# Fitting an antibody to a helical face of RelE

How can an antibody cover oily side chains while satisfying the polar groups between them? This site on the addiction module toxin RelE, from Pseudomonadota, poses that problem: its helices display leucine, valine and tryptophan among asparagines, serines and charged residues.

Target sequence: MSPEAAGYAVSVTIRWSEYALRERVILWNQLSNTSPSAALNLNVSVERALRHLRCFPAMGRPHRAGNTRVLVPHKRYKLIYRLKENAVTILSLHNVSRPWPPRDYPFHD

Starting antibody Fv: VH: QVQLVQSGAEVKKPGASVKVSCKAFGYSFLNDYIHWVRQAPGQGLEWVGWIIIIFGITNYAQKFQGRVTMTRDTSISTAYMELSRLRSDDTAVYYCARGKLFGIDMDIWGQGTMVTVSS VL: DIQMTQSPSSVSASVGDRVTIACRASESISNFFNWYQQRPGKAPQLLIYAASSLQSGVPSRFSGSGSGTDFTLTINSLQPEDFATYYCQQLRANSHTFGGGTKLEIK

The prefixes H: and L: mark the antibody's heavy and light chains, unprefixed residues belong to RelE, and numbering is sequential along each chain. All structures are modeled, and every verdict on binding is a prediction drawn from them, not a measurement. Each mutant is compared with the template, the best design so far.

## L:A93T

What happens when this CDR-L3 alanine becomes threonine? Predicted binding is reduced. The alanine methyl rests against N29, and threonine adds a branch and a hydroxyl there. The mutant has no reliable pose to show which addition matters.

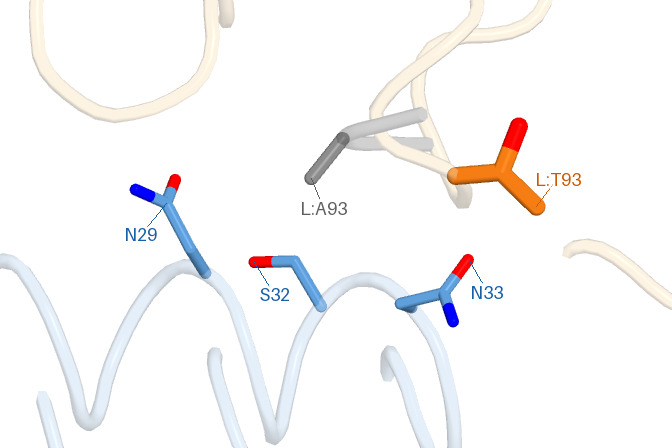
L:A93T is overlaid on the template's pose, with the old side chain gray, the new one orange, and target N29, S32 and N33 blue. Here and below, any dashes link polar atoms that lie close in one sampled model; the description keeps to bonds found in a majority of the models.

## H:L101K

Can lysine stand in for this CDR-H3 leucine? The substitution is predicted to be harmless, with no real gain. Leucine lies against V25, whereas lysine finds no lasting partner and the antibody sits differently. The flexible, charged chain may be accommodated by that shift. The template keeps leucine.

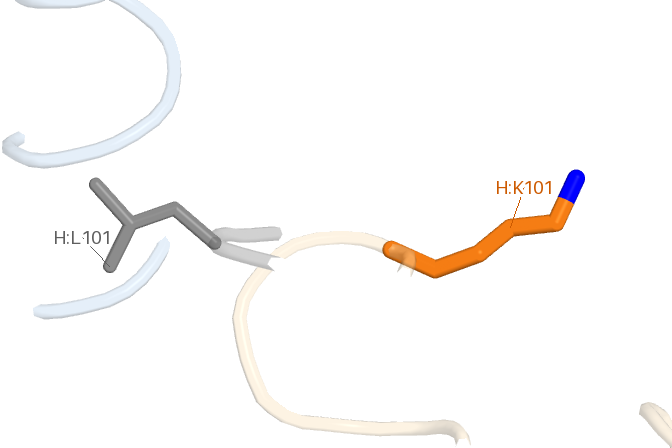
H:L101K is shown with the template overlaid on the new pose and no target residue near enough to draw.

## L:R92Y

How does tyrosine fare in place of arginine in CDR-L3? It is expected to hurt. Arginine hydrogen-bonds to the N33 backbone and leans on P36. The mutant's placement is uncertain, but a rigid ring probably cannot reproduce the reach of that flexible donor.

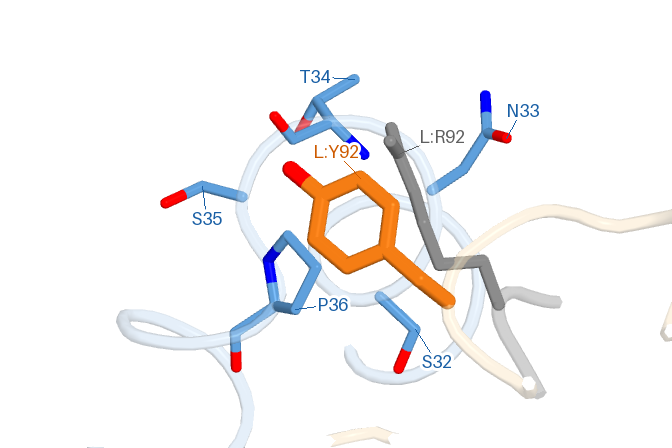
L:R92Y is overlaid on the template's pose beside target S32 through P36.

## H:F102M

Is methionine a match for this CDR-H3 phenylalanine? The change is predicted to diminish binding sharply. The ring nestles among L21, R24, V25 and W28, while its backbone hydrogen-bonds to N43. No dependable pose emerges for the mutant. Methionine is also hydrophobic, so the ring's broad, flat shape seems to matter.

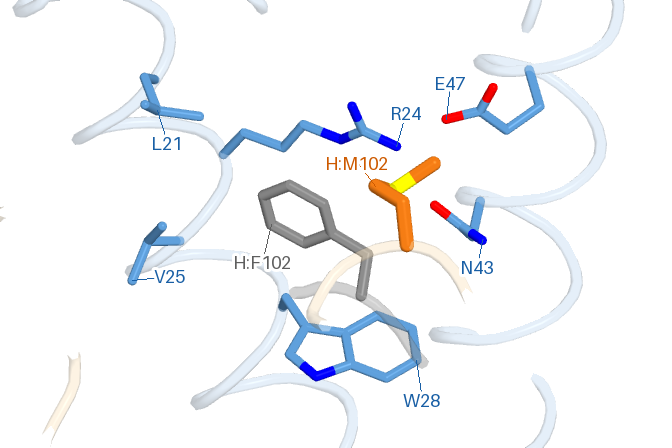
H:F102M is overlaid on the template's pose among target L21, R24, V25, W28 and N43.

## L:A93S

What about serine, smaller than threonine, at L:93? It is predicted to be harmful too, and the complex cannot be modeled with confidence. Both substitutions put a hydroxyl where alanine meets N29, hinting that the cost lies in burying a polar group more than in size.

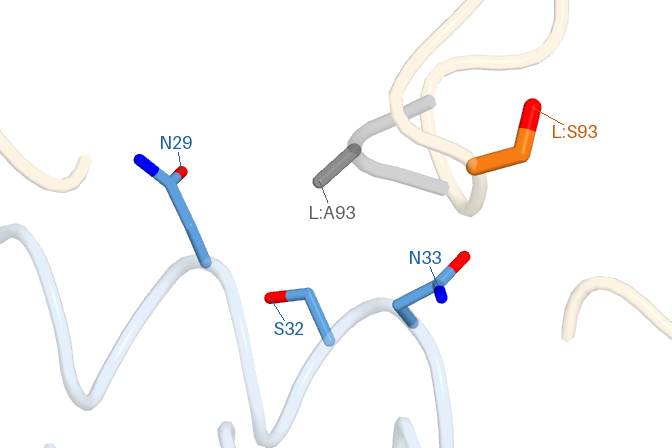
L:A93S appears beside target N29, S32 and N33.

## H:Y33A and L:R92N

What follows from shortening side chains in both CDR-H1 and CDR-L3? Predicted binding is greatly reduced. Alanine cannot make the tyrosine's hydrogen bond to N29, and asparagine may fall short of the N33 backbone that arginine reaches. The pose is unresolved, and neither substitution can be blamed alone.

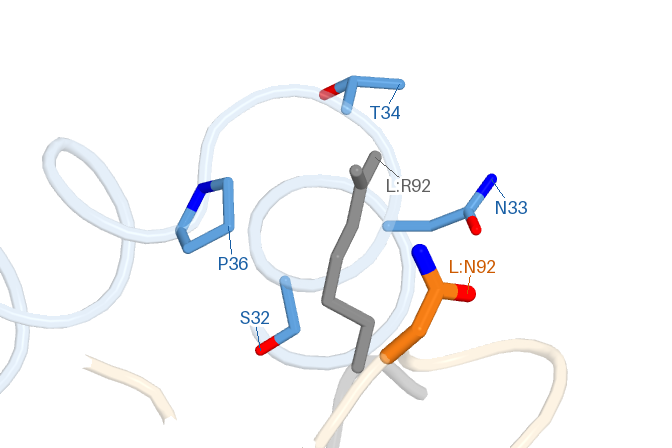
L:R92N is overlaid on the template's pose near target S32, N33, T34 and P36.

## L:S30G

Does removing this small CDR-L1 side chain make a difference? The removal is expected to hurt. Serine touches P36, and glycine gives up that side chain while freeing the backbone. Either effect could contribute, since the mutant lacks a trustworthy pose.

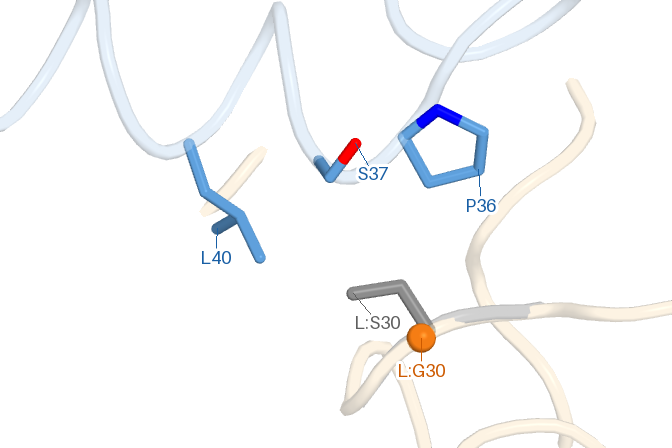
L:S30G is overlaid on the template's pose near target P36, S37 and L40.

## H:L101F and L:R92N

How does a ring in CDR-H3 combine with asparagine in CDR-L3? The pair is predicted to be very harmful. It alters both the leucine against V25 and the arginine against N33 and P36, and no clear binding mode results. L:R92N is common to both double mutants so far, but neither isolates its effect.

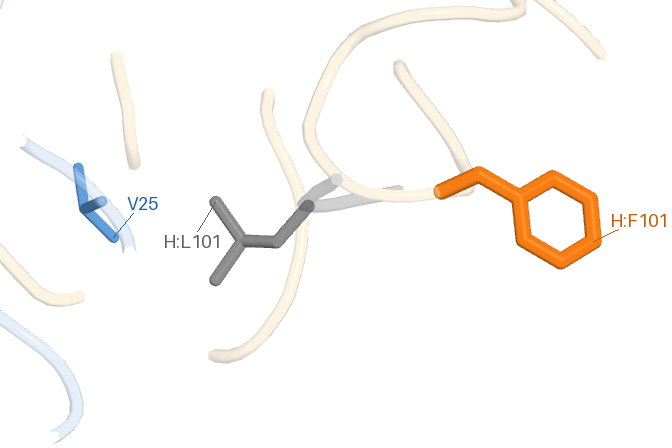
H:L101F is overlaid on the template's pose beside target V25.

## H:F102H

Can histidine, another flat ring, serve at H:102? Predicted binding is strongly reduced. The mutant cannot be placed reliably, but histidine is smaller and more polar than phenylalanine. Taken with methionine, this suggests that the patch around L21, V25 and W28 wants both shape and oiliness.

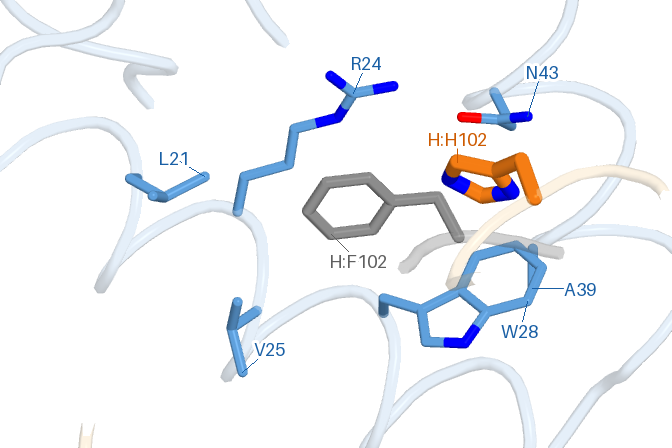
H:F102H is overlaid on the template's pose among target L21, R24, V25, W28 and N43.

## H:F55Y and L:A93L

What if CDR-H2 gains a hydroxyl and CDR-L3 a leucine? Predicted binding is essentially unchanged, so the template stays. H:Y55 keeps E18 and R22 and gains a hydrogen bond to the E18 backbone, but loses the phenylalanine's contacts with L21 and V25. L:L93 meets N33 instead of N29. Elsewhere, H:Y33 gains a hydrogen bond to W28 and L:S30 leaves P36. The gains and losses plausibly cancel.

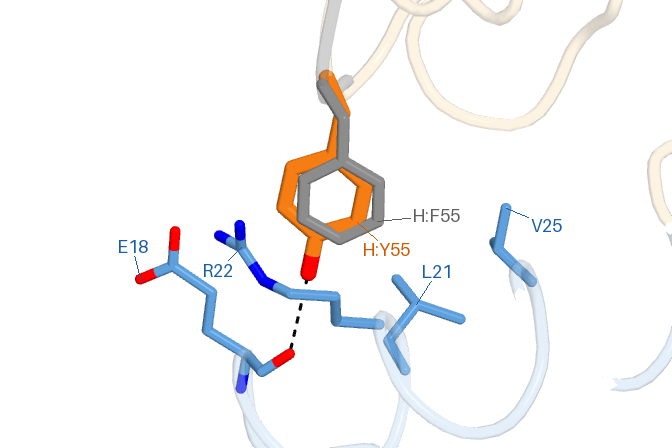
H:F55Y appears with target E18, L21, R22 and V25.

## H:G103S

How does the design respond when this CDR-H3 glycine becomes serine? The substitution is predicted to boost binding, and the mutant becomes the template. Both residues only graze W28, so contacts do not explain the gain. Serine may steady the loop next to H:F102 by restricting its backbone.

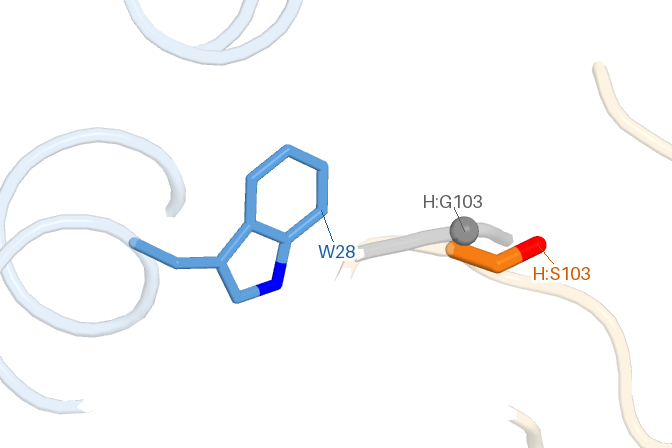
H:G103S appears beside target W28.

## H:N31Y

What does tyrosine do in place of this CDR-H1 asparagine? Predicted binding is improved, and the substitution is carried forward. Asparagine hardly reaches L21, whereas tyrosine settles against it. The ring probably shields more of this hydrophobic side chain from water.

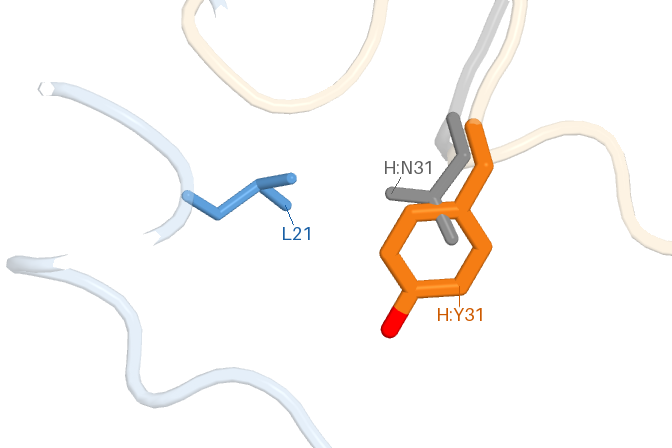
H:N31Y appears beside target L21.

## H:F102I and L:N94S

What comes of isoleucine in CDR-H3 with serine in CDR-L3? Together they are expected to hurt badly, and the pose becomes uncertain. In the current template, H:F102 spans L21, R24, V25 and W28, while L:N94 only brushes N33. Earlier mutants make the lost ring the likelier cause, though this pair cannot establish that.

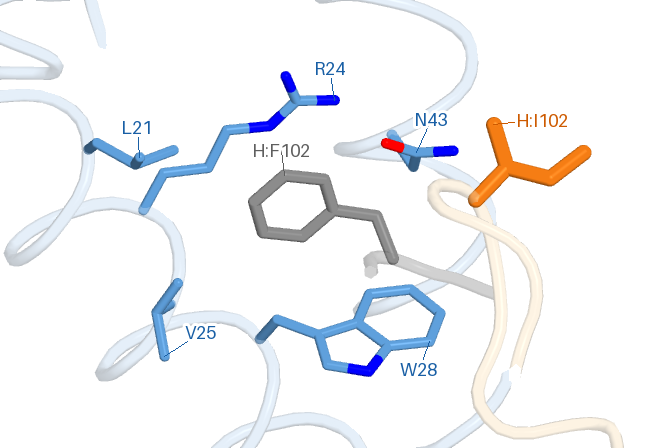
H:F102I is overlaid on the template's pose among target L21, R24, V25, W28 and N43.

## H:I57N and L:F32T

How do polar replacements in CDR-H2 and CDR-L1 perform? They are predicted to diminish binding. L:F32 covers W28, S32, P36 and L40, of which threonine retains only P36. H:57 merely trades a faint contact with R22 for one with N29.

Elsewhere, L:S30 loses P36 and L:R92 its bond to the N33 backbone. In return, H:Y33 bonds to W28, and L:A93 touches N29 and bonds through its backbone to N33. Lost hydrophobic cover is a plausible cause of the net decline, but it is not isolated.

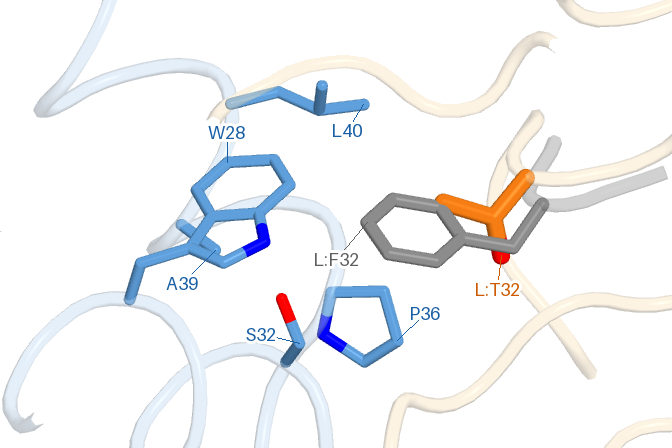
L:F32T appears with target W28, S32, P36, A39 and L40.

## H:Y31R and L:N94S

What if arginine takes H:31 while serine takes L:94? Predicted binding is reduced. Arginine still lies against L21, and serine skims N33 as asparagine does, so the contacts offer little explanation. A charged chain may suit leucine less well than a ring does, although L:N94S could also contribute.

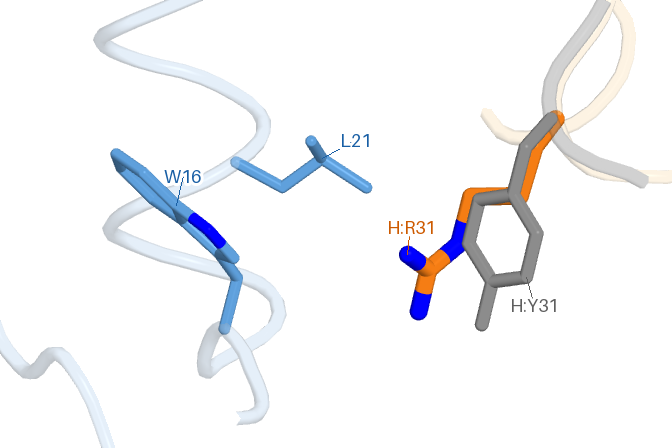
H:Y31R appears with target W16 and L21.

## L:N94Y

How does a larger residue do at L:94? Tyrosine is predicted to be harmful. Where asparagine scarcely meets N33, tyrosine presses on N29 and N33, hydrogen-bonds to the N29 backbone, and bonds to N33 through its own backbone. These richer contacts do not account for the loss; loop strain or the cost of stripping water from polar groups might.

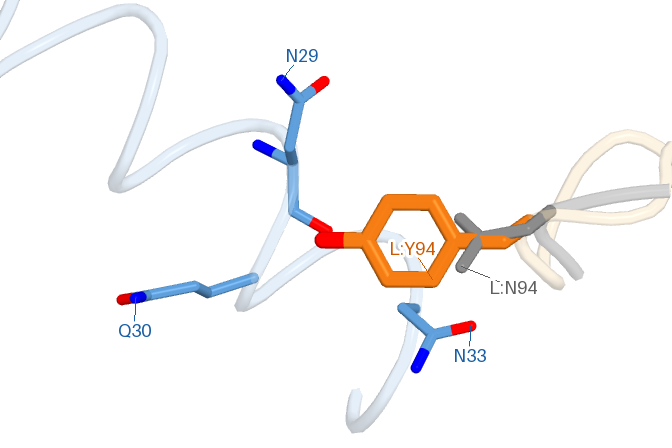
L:N94Y appears with target N29, Q30 and N33.

## H:G99R and L:N31K

What is the effect of adding positive charges to CDR-H3 and CDR-L1? The pair is predicted to be helpful, and both enter the template. H:R99 just reaches W28, where glycine has no stable contact, and L:K31 grazes L40 as asparagine does. Nearby, L:S30 gains a hydrogen bond to S37, and L:R92 settles against N33. The benefit may therefore be indirect, and it cannot be assigned to either substitution.

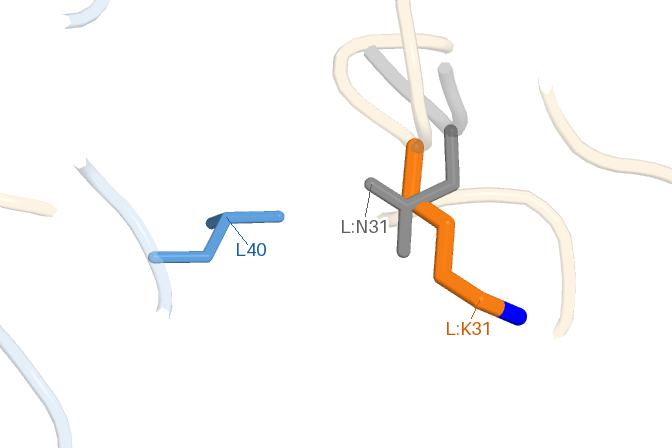
L:N31K appears beside target L40.

## H:L101Y

Can tyrosine take over from leucine at H:101? It is predicted to diminish binding greatly. The side chain's contact moves from V25 to L21, and L:S30 loses its bond to S37. Since lysine gives up V25 without a predicted penalty in an earlier template, the trouble may be a bulky, rigid ring disturbing the wider fit.

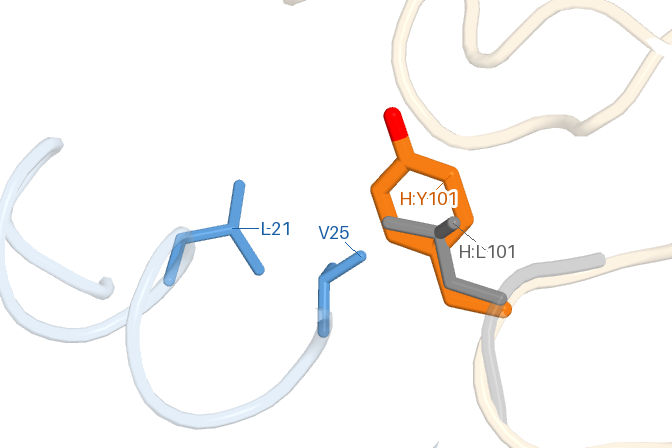
H:L101Y appears with target L21 and V25.

## H:N31Y, H:G99R, H:G103S and L:N31K together

The best design carries these substitutions. Its predicted binding is greatly improved over the start, and its interface is modeled with confidence.

Final sequence: VH: QVQLVQSGAEVKKPGASVKVSCKAFGYSFLYDYIHWVRQAPGQGLEWVGWIIIIFGITNYAQKFQGRVTMTRDTSISTAYMELSRLRSDDTAVYYCARRKLFSIDMDIWGQGTMVTVSS VL: DIQMTQSPSSVSASVGDRVTIACRASESISKFFNWYQQRPGKAPQLLIYAASSLQSGVPSRFSGSGSGTDFTLTINSLQPEDFATYYCQQLRANSHTFGGGTKLEIK

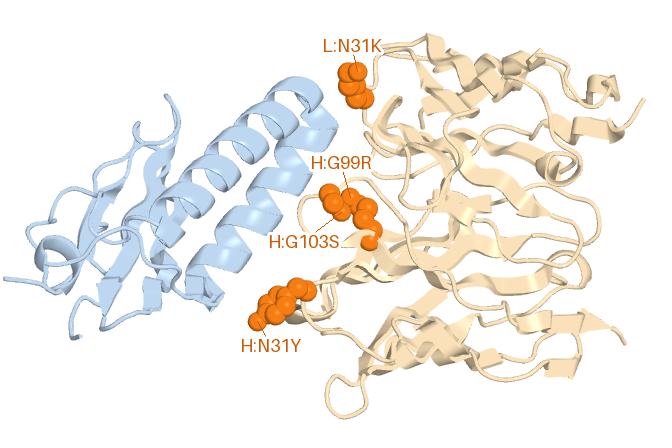
The whole final complex shows the target in pale blue, the antibody in pale orange, and side chains that differ from the start as orange spheres.

## What RelE wants from a binder

The predictions favor aromatic cover for the site's hydrophobic residues. The clearest preference is phenylalanine at H:102, against L21, R24, V25 and W28. Tyrosine at H:31 joins H:I54 and H:F55 around L21, H:L101 covers V25, and L:F32 spans W28, P36 and L40.

Around that core, the favored design hydrogen-bonds through H:Y33 to N29, L:R92 to the N33 backbone, and L:S30 to S37. Serine at H:103 and the pairing of H:R99 with L:K31 are expected to help despite little direct contact.

The predictions argue against methionine or histidine at H:102, tyrosine at H:101, L:92 or L:94, small hydroxyl-bearing residues at L:93, and glycine at L:30. Shrinking H:Y33 or L:F32 also looks risky, though that evidence comes only from paired substitutions.